The target is a DUF1330 domain-containing protein from Gammaproteobacteria.

Target sequence: MTAYVVVDNEVKNQKEYQKYLKLITPTVHKYSGRYLIRAGKIIYHDSKWVPERLVVIAFDNESLASKWVNSEELSHIHAMRRKYSKSRLIIIEGVTDSITGE

Starting minibinder sequence: SNERRERVERRAEELLEAVEESEGEMSDEQMYQLFTIVTALIRMGEDGAVEELAEAFKELDEELYDLIMTYFEVYMEANQ

Computed backbone of the complex, before any changes:
Amino acid sequence: MTAYVVVDNEVKNQKEYQKYLKLITPTVHKYSGRYLIRAGKIIYHDSKWVPERLVVIAFDNESLASKWVNSEELSHIHAMRRKYSKSRLIIIEGVTDSITGE
Amino acid sequence: SNERRERVERRAEELLEAVEESEGEMSDEQMYQLFTIVTALIRMGEDGAVEELAEAFKELDEELYDLIMTYFEVYMEANQ
């Protein structure tokens, strides 16, 4: 089942956050992830929730998503994310193909 | 050992040459290779080689120097 890493980052230090982006970006593909949304322009909202940088990364399953988020190899880079932004990150399951594949 | 260090340094030289040919532009794959090389040099205690590599990339892009040295600093802080 496809899993998604959804990240909402409010940047606190733009220069250092850009370094984080350069370090983390190549790791997404290496860990079998693919960006679906990367700080895309928000086209519509009807509430106070207007994230600054919303990122969605798809992984073929929860295990792959968890490895990217929790690996020791990447821990210092993820620490940069938390240091240079107010970061909220979740891993969430995608829909099953239940309407068509049940 | 000397063989591992020489292999890592040879990989660094090959990467530098490839990036020079692309006028400083790096693919995601090359960027990942760069930080894998830097990590290997750090783990072998070759801190001077990391600085030399950063200086070599500085000629292509000053921001690459800054990025390599930031990665070095962050890695060392996390692994103390």

All structures and binding effects here are model predictions, and experiments might show otherwise.

The first candidate makes two swaps in the binder's helix 2, Y32F and F35L. Y32 lies against target P26, T27 and K30 and hydrogen-bonds to target E73, while F35 rests on target L23. The predicted verdict is detrimental. No reliable pose emerges, and the cost could come from the missing hydroxyl, the smaller leucine or both.

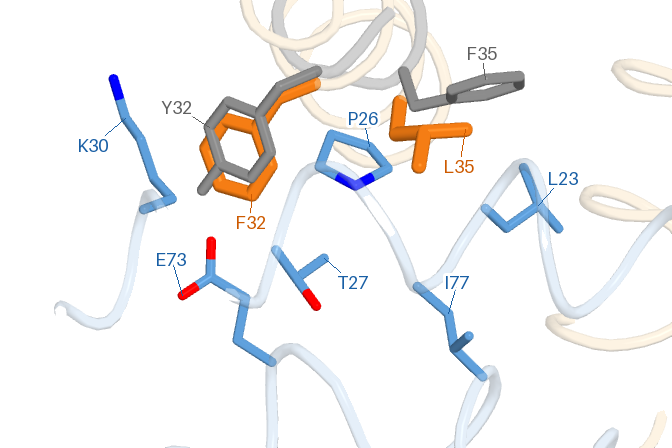
Y32F and F35L near target L23, P26, T27, K30 and E73, with old side chains gray, new ones orange and target residues blue. Only one of the repeated predictions is pictured each time, with dashes for its possible hydrogen bonds; the discussion ignores those that don't recur across predictions.

L67M alters a helix 4 leucine that meets target K19, K22 and L23. Predicted binding trails that of the working design, still the starting sequence. The model cannot place this variant with confidence, but compact, branched leucine may fit that patch better than flexible methionine.

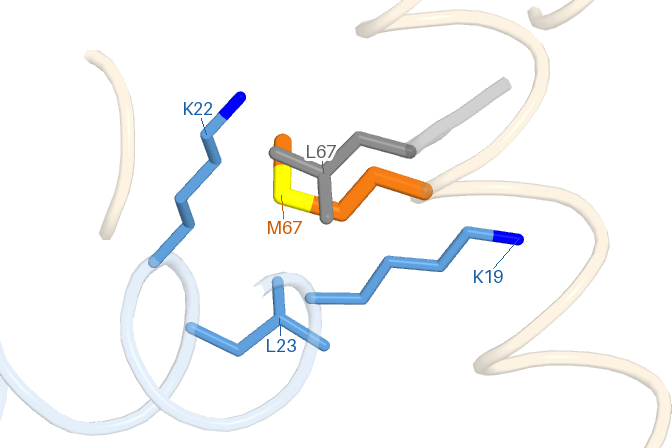
L67M beside target K19, K22 and L23.

D28E lengthens a helix 2 aspartate that sits against target P26. For predicted binding, the swap is inconsequential. Glutamate keeps both the charge and the P26 contact, so the extra methylene seems tolerable in this setting. The working design retains D28.

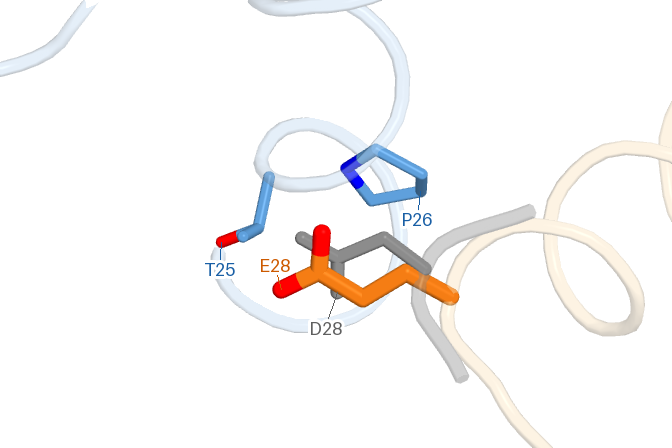
D28E beside target T25 and P26.

The next candidate pairs D28S with D66V, changing the contact with target P26 and a helix 4 residue that only grazes target K15 and K19. The model suggests that the pair greatly loosens binding, and it gives no trustworthy pose. Removing two negative charges opposite a lysine-rich surface could be responsible, though neither swap can be blamed individually.

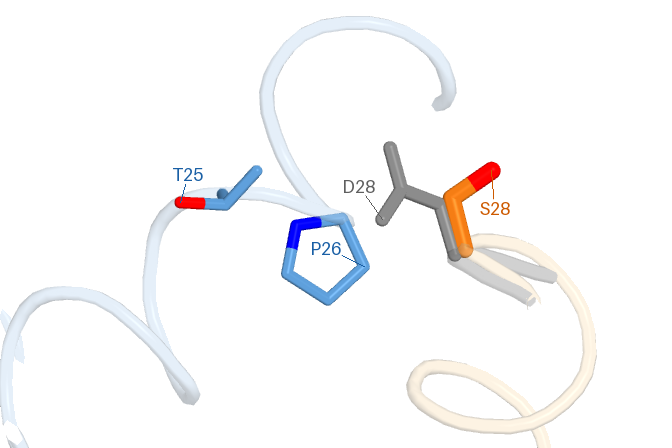
D28S near target T25 and P26, with the variant laid onto the earlier design's pose.

Y32M replaces the tyrosine that spans target P26, T27 and K30 and bonds to E73. The computed verdict is little change, and Y32 stays. Methionine preserves the packing but gives up the hydrogen bond. Binder E29 also loses its salt bridge to target K30, and binder L67 and T70 lose their respective packing and hydrogen bond with target K19. These interactions appear dispensable here, although the contacts do not reveal what compensates.

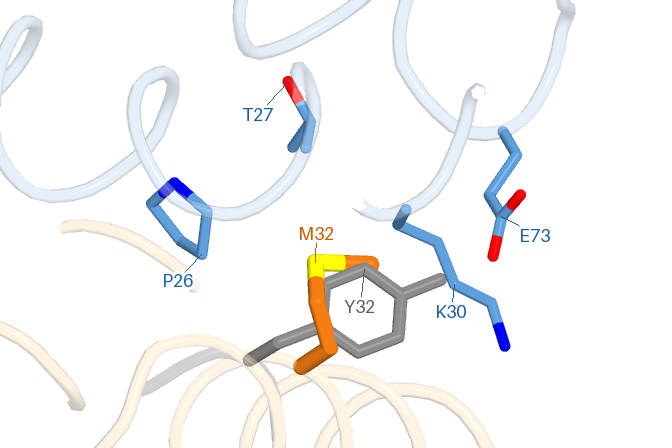
Y32M among target P26, T27, K30 and E73.

M31E changes another helix 2 residue that leans on target P26. Predicted binding falls far behind that of the working design, with no dependable pose. A proline ring offers a nonpolar surface, and a carboxylate pressed against it would probably shed water without gaining a partner.

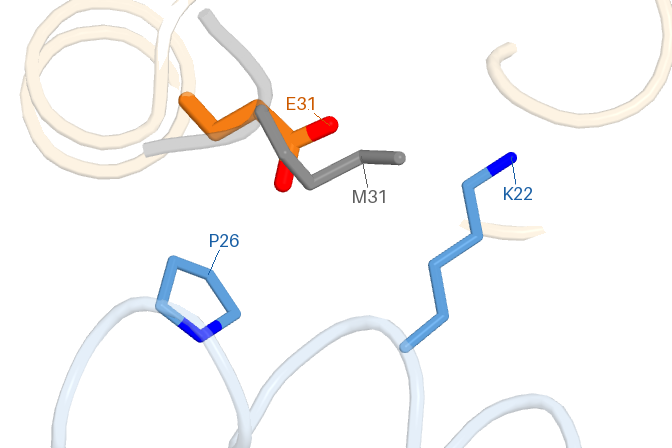
M31E near target K22 and P26.

D28R reverses the charge of the aspartate beside target P26. For predicted binding, this is very harmful. The complex becomes uncertain, plausibly because arginine is too bulky here or is repelled by the target's lysines.

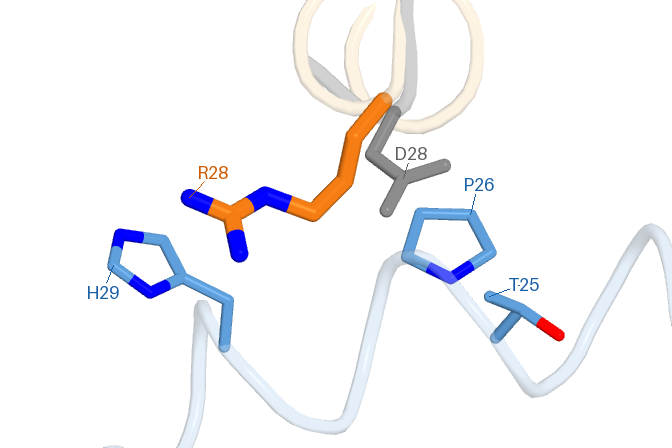
D28R near target T25, P26 and H29, with the variant laid onto the earlier design's pose.

Y75N shrinks a helix 4 tyrosine that rests on target H76. The modeled complex suggests tighter binding, and this candidate becomes the working design. N75 still touches H76 and adds a hydrogen bond to it, while binder Y71 loses its own bond to that histidine. Binder F35 also gains contact with target E73. The benefit may therefore reflect a small rearrangement as much as the new bond.

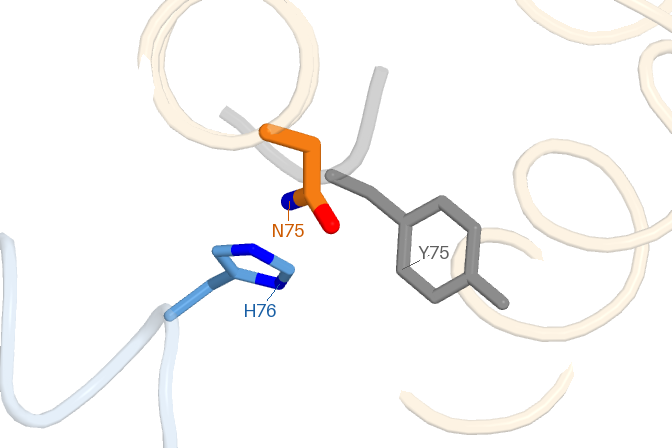
Y75N beside target H76.

Y32F is now tried alone on the N75 design, removing the hydroxyl that bonds to target E73 from the ring lying on P26, T27 and K30. The predicted verdict is strongly detrimental, and no convincing pose is found. The lost bond is an incomplete explanation, since methionine also lacks it and was tolerated in the starting design. Perhaps a rigid ring needs a polar tip near E73, whereas a flexible chain can adjust.

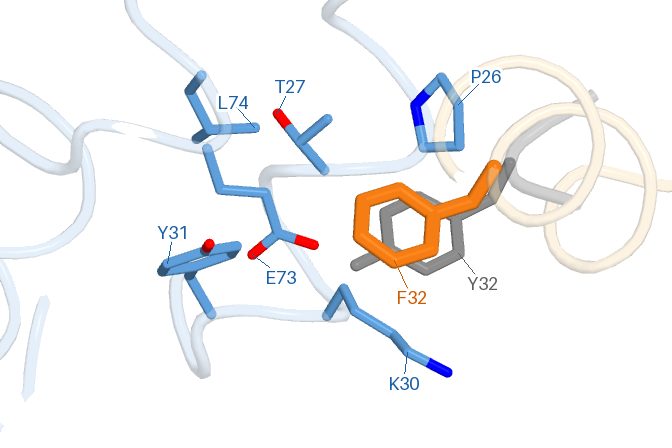
Y32F among target P26, T27, K30, Y31, E73 and L74.

Y32F next comes with R43D. Besides the same tyrosine contacts, this affects a helix 2 arginine that hydrogen-bonds to the backbone of target E72. Predicted binding trails the working design by a wide margin, again without a settled pose. Aspartate might be repelled by E72, but Y32F alone already does badly, so the effect of R43D is unresolved.

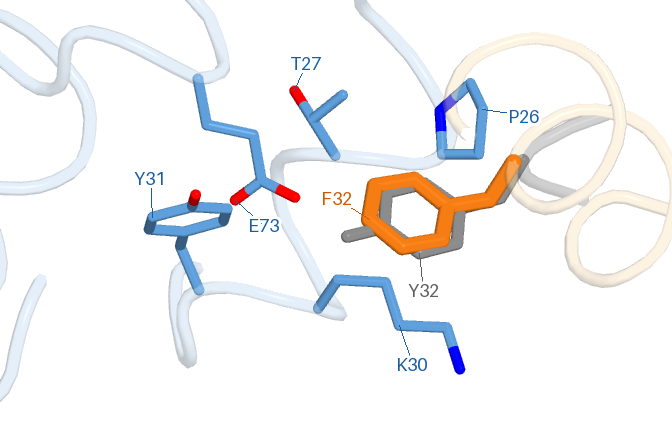
Y32F near target P26, T27, K30, Y31 and E73.

Another candidate combines T39N and D66E. T39, in helix 2, has no consistent contact with the target, and D66 just brushes target K15 and K19. For predicted binding, the pair is beneficial, and both swaps join N75 in the working design. N39 makes marginal contact with target E73, while E66 forms a salt bridge with target K15. Glutamate's longer reach is an appealing explanation, but the two contributions are not separated.

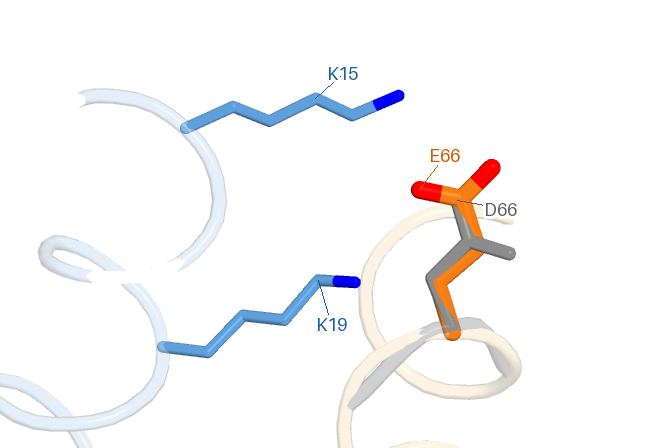
D66E near target K15 and K19.

D28E returns on this updated design, where the aspartate still touches target P26. The model suggests much looser binding and cannot settle on a pose. The earlier contacts do not explain why a previously neutral swap is now so costly. Tolerance at this position seems to depend on the rest of the binder.

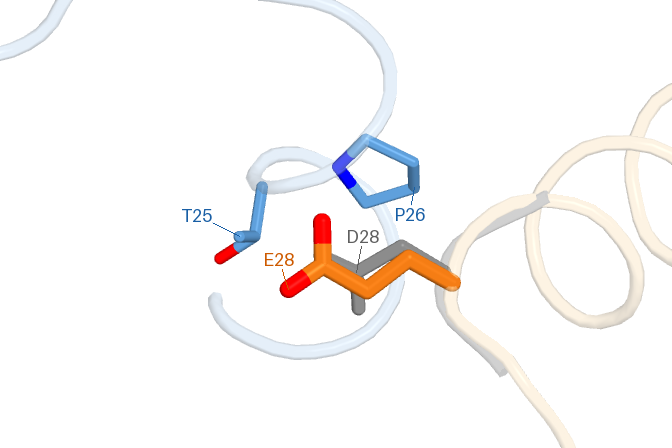
D28E near target T25 and P26, with the variant laid onto the earlier design's pose.

F35A removes a helix 2 ring that by now nestles against target E73, L74 and I77. The computed verdict is strongly detrimental. No reliable complex is available to inspect, but alanine's single methyl would probably leave a gap over the nonpolar L74 and I77.

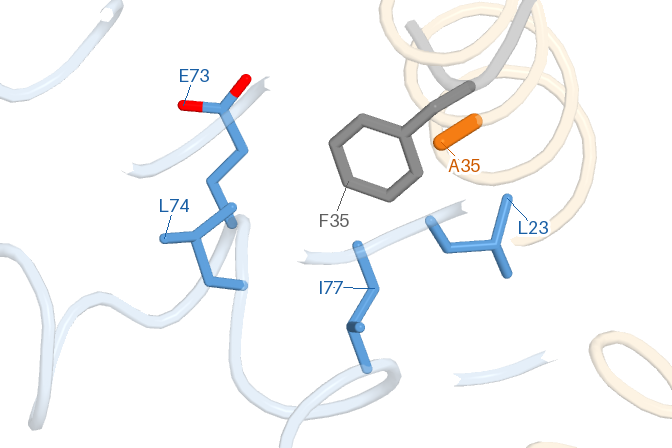
F35A near target L23, E73, L74 and I77.

E66I replaces the glutamate that forms a salt bridge with target K15. Predicted binding falls well short of the working design's, and the pose is uncertain. Isoleucine cannot pair with a lysine's charge, which suggests that an acid suits this site. The earlier candidate containing D66V agrees, though it carried a second swap.

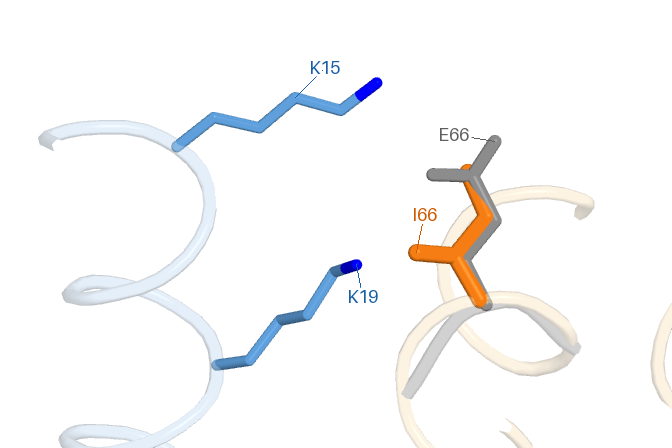
E66I near target K15 and K19, with the variant laid onto the earlier design's pose.

N75Y restores the original tyrosine in place of the asparagine that touches and hydrogen-bonds to target H76. For predicted binding, this is highly beneficial, and the working design adopts it, keeping N39 and E66. Y75 lies against H76 without the hydrogen bond. Along helix 4, binder L67 gains contact with target K22, binder Y71 with target M80, and binder V74 with target A79. Since asparagine was preferred before, the likely lesson is that tyrosine helps this helix seat more fully once the other two swaps are present.

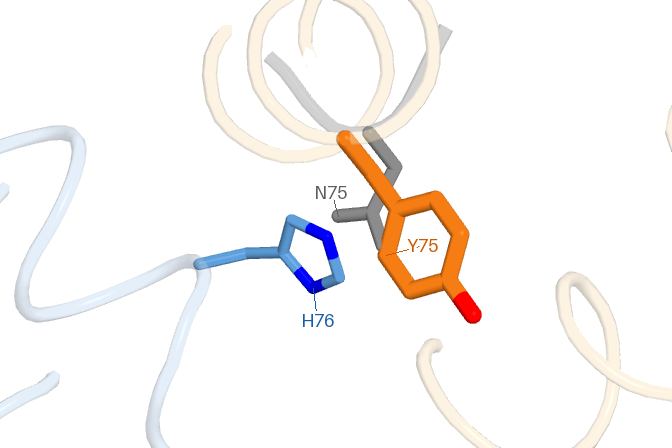
N75Y beside target H76.

T70Q and Y71S change adjacent helix 4 residues. T70 hydrogen-bonds to target K19 and touches K19 and Y84, while Y71 covers target L23, H76, I77 and M80. The model suggests that the pair loosens binding sharply, leaving no credible pose. Serine cannot cover the same surface and glutamine may fit poorly, but their effects are confounded.

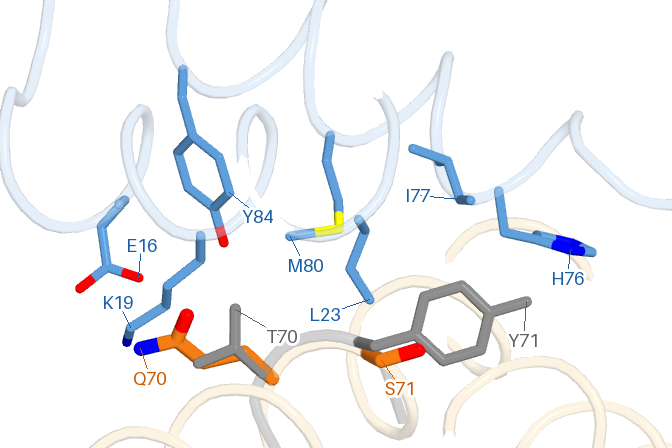
T70Q and Y71S near target K19, L23, H76, I77, M80 and Y84, with the variant laid onto the earlier design's pose.

Y71A changes only the tyrosine that contacts target L23, H76, I77 and M80. The predicted verdict is strongly detrimental, and the binder is not confidently placed. Losing the ring is costly even with T70 intact, probably because it fills a largely hydrophobic site between two target helices.

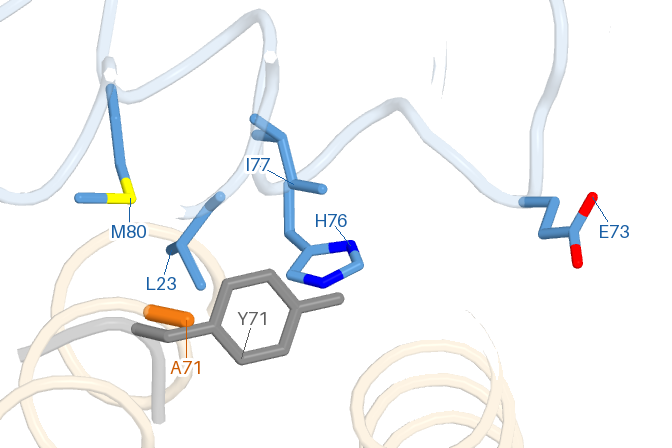
Y71A among target L23, E73, H76, I77 and M80.

The best design overall is the one produced by N75Y, which differs from the start only by T39N and D66E. It has a confidently modeled interface and is predicted to bind far better than the starting design.

Final sequence: SNERRERVERRAEELLEAVEESEGEMSDEQMYQLFTIVNALIRMGEDGAVEELAEAFKELDEELYELIMTYFEVYMEANQ

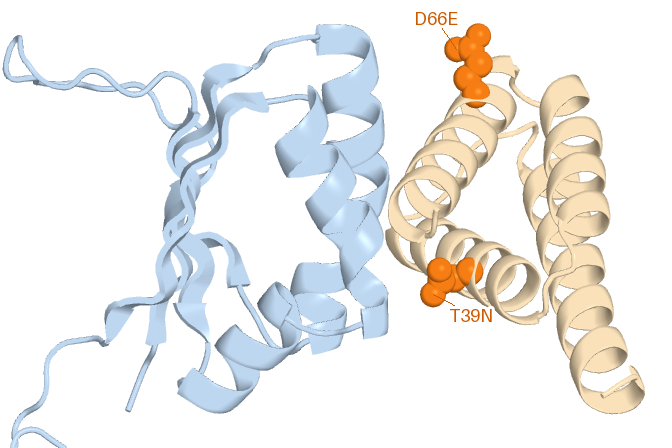
The whole final complex, with the target pale blue, the binder pale orange and side chains that differ from the start as orange spheres.

The predictions favor a binder that lays large, mostly nonpolar side chains from helices 2 and 4 across the target's helical face. Binder F35 covers target L74 and I77, and binder Y71 covers L23, H76, I77 and M80; neither tolerates alanine. Leucine is preferred to methionine at binder position 67, against target K22 and L23. Around target P26, the model favors M31, the short acid D28, and Y32, which also reaches target E73. Tyrosine is the better partner for target H76 at binder position 75, provided N39 and E66 are present.

Complementary charges surround this core. In the final model, binder E29, E63 and E77 pair with target K30, K22 and K83, respectively, and binder R43 pairs with target E72, though no single swap tests these bridges. The predictions favor keeping N39 and E66 together, although neither is among the final model's main contacts, so the K15 salt bridge may not be the whole explanation.

The modeled results argue against shrinking the aromatic anchors, and against arginine at binder position 28, glutamate at 31, phenylalanine at 32 and isoleucine at 66. Choices at positions 28 and 75 deserve rechecking whenever the rest of the binder changes, since their predicted effects shift with the surrounding sequence.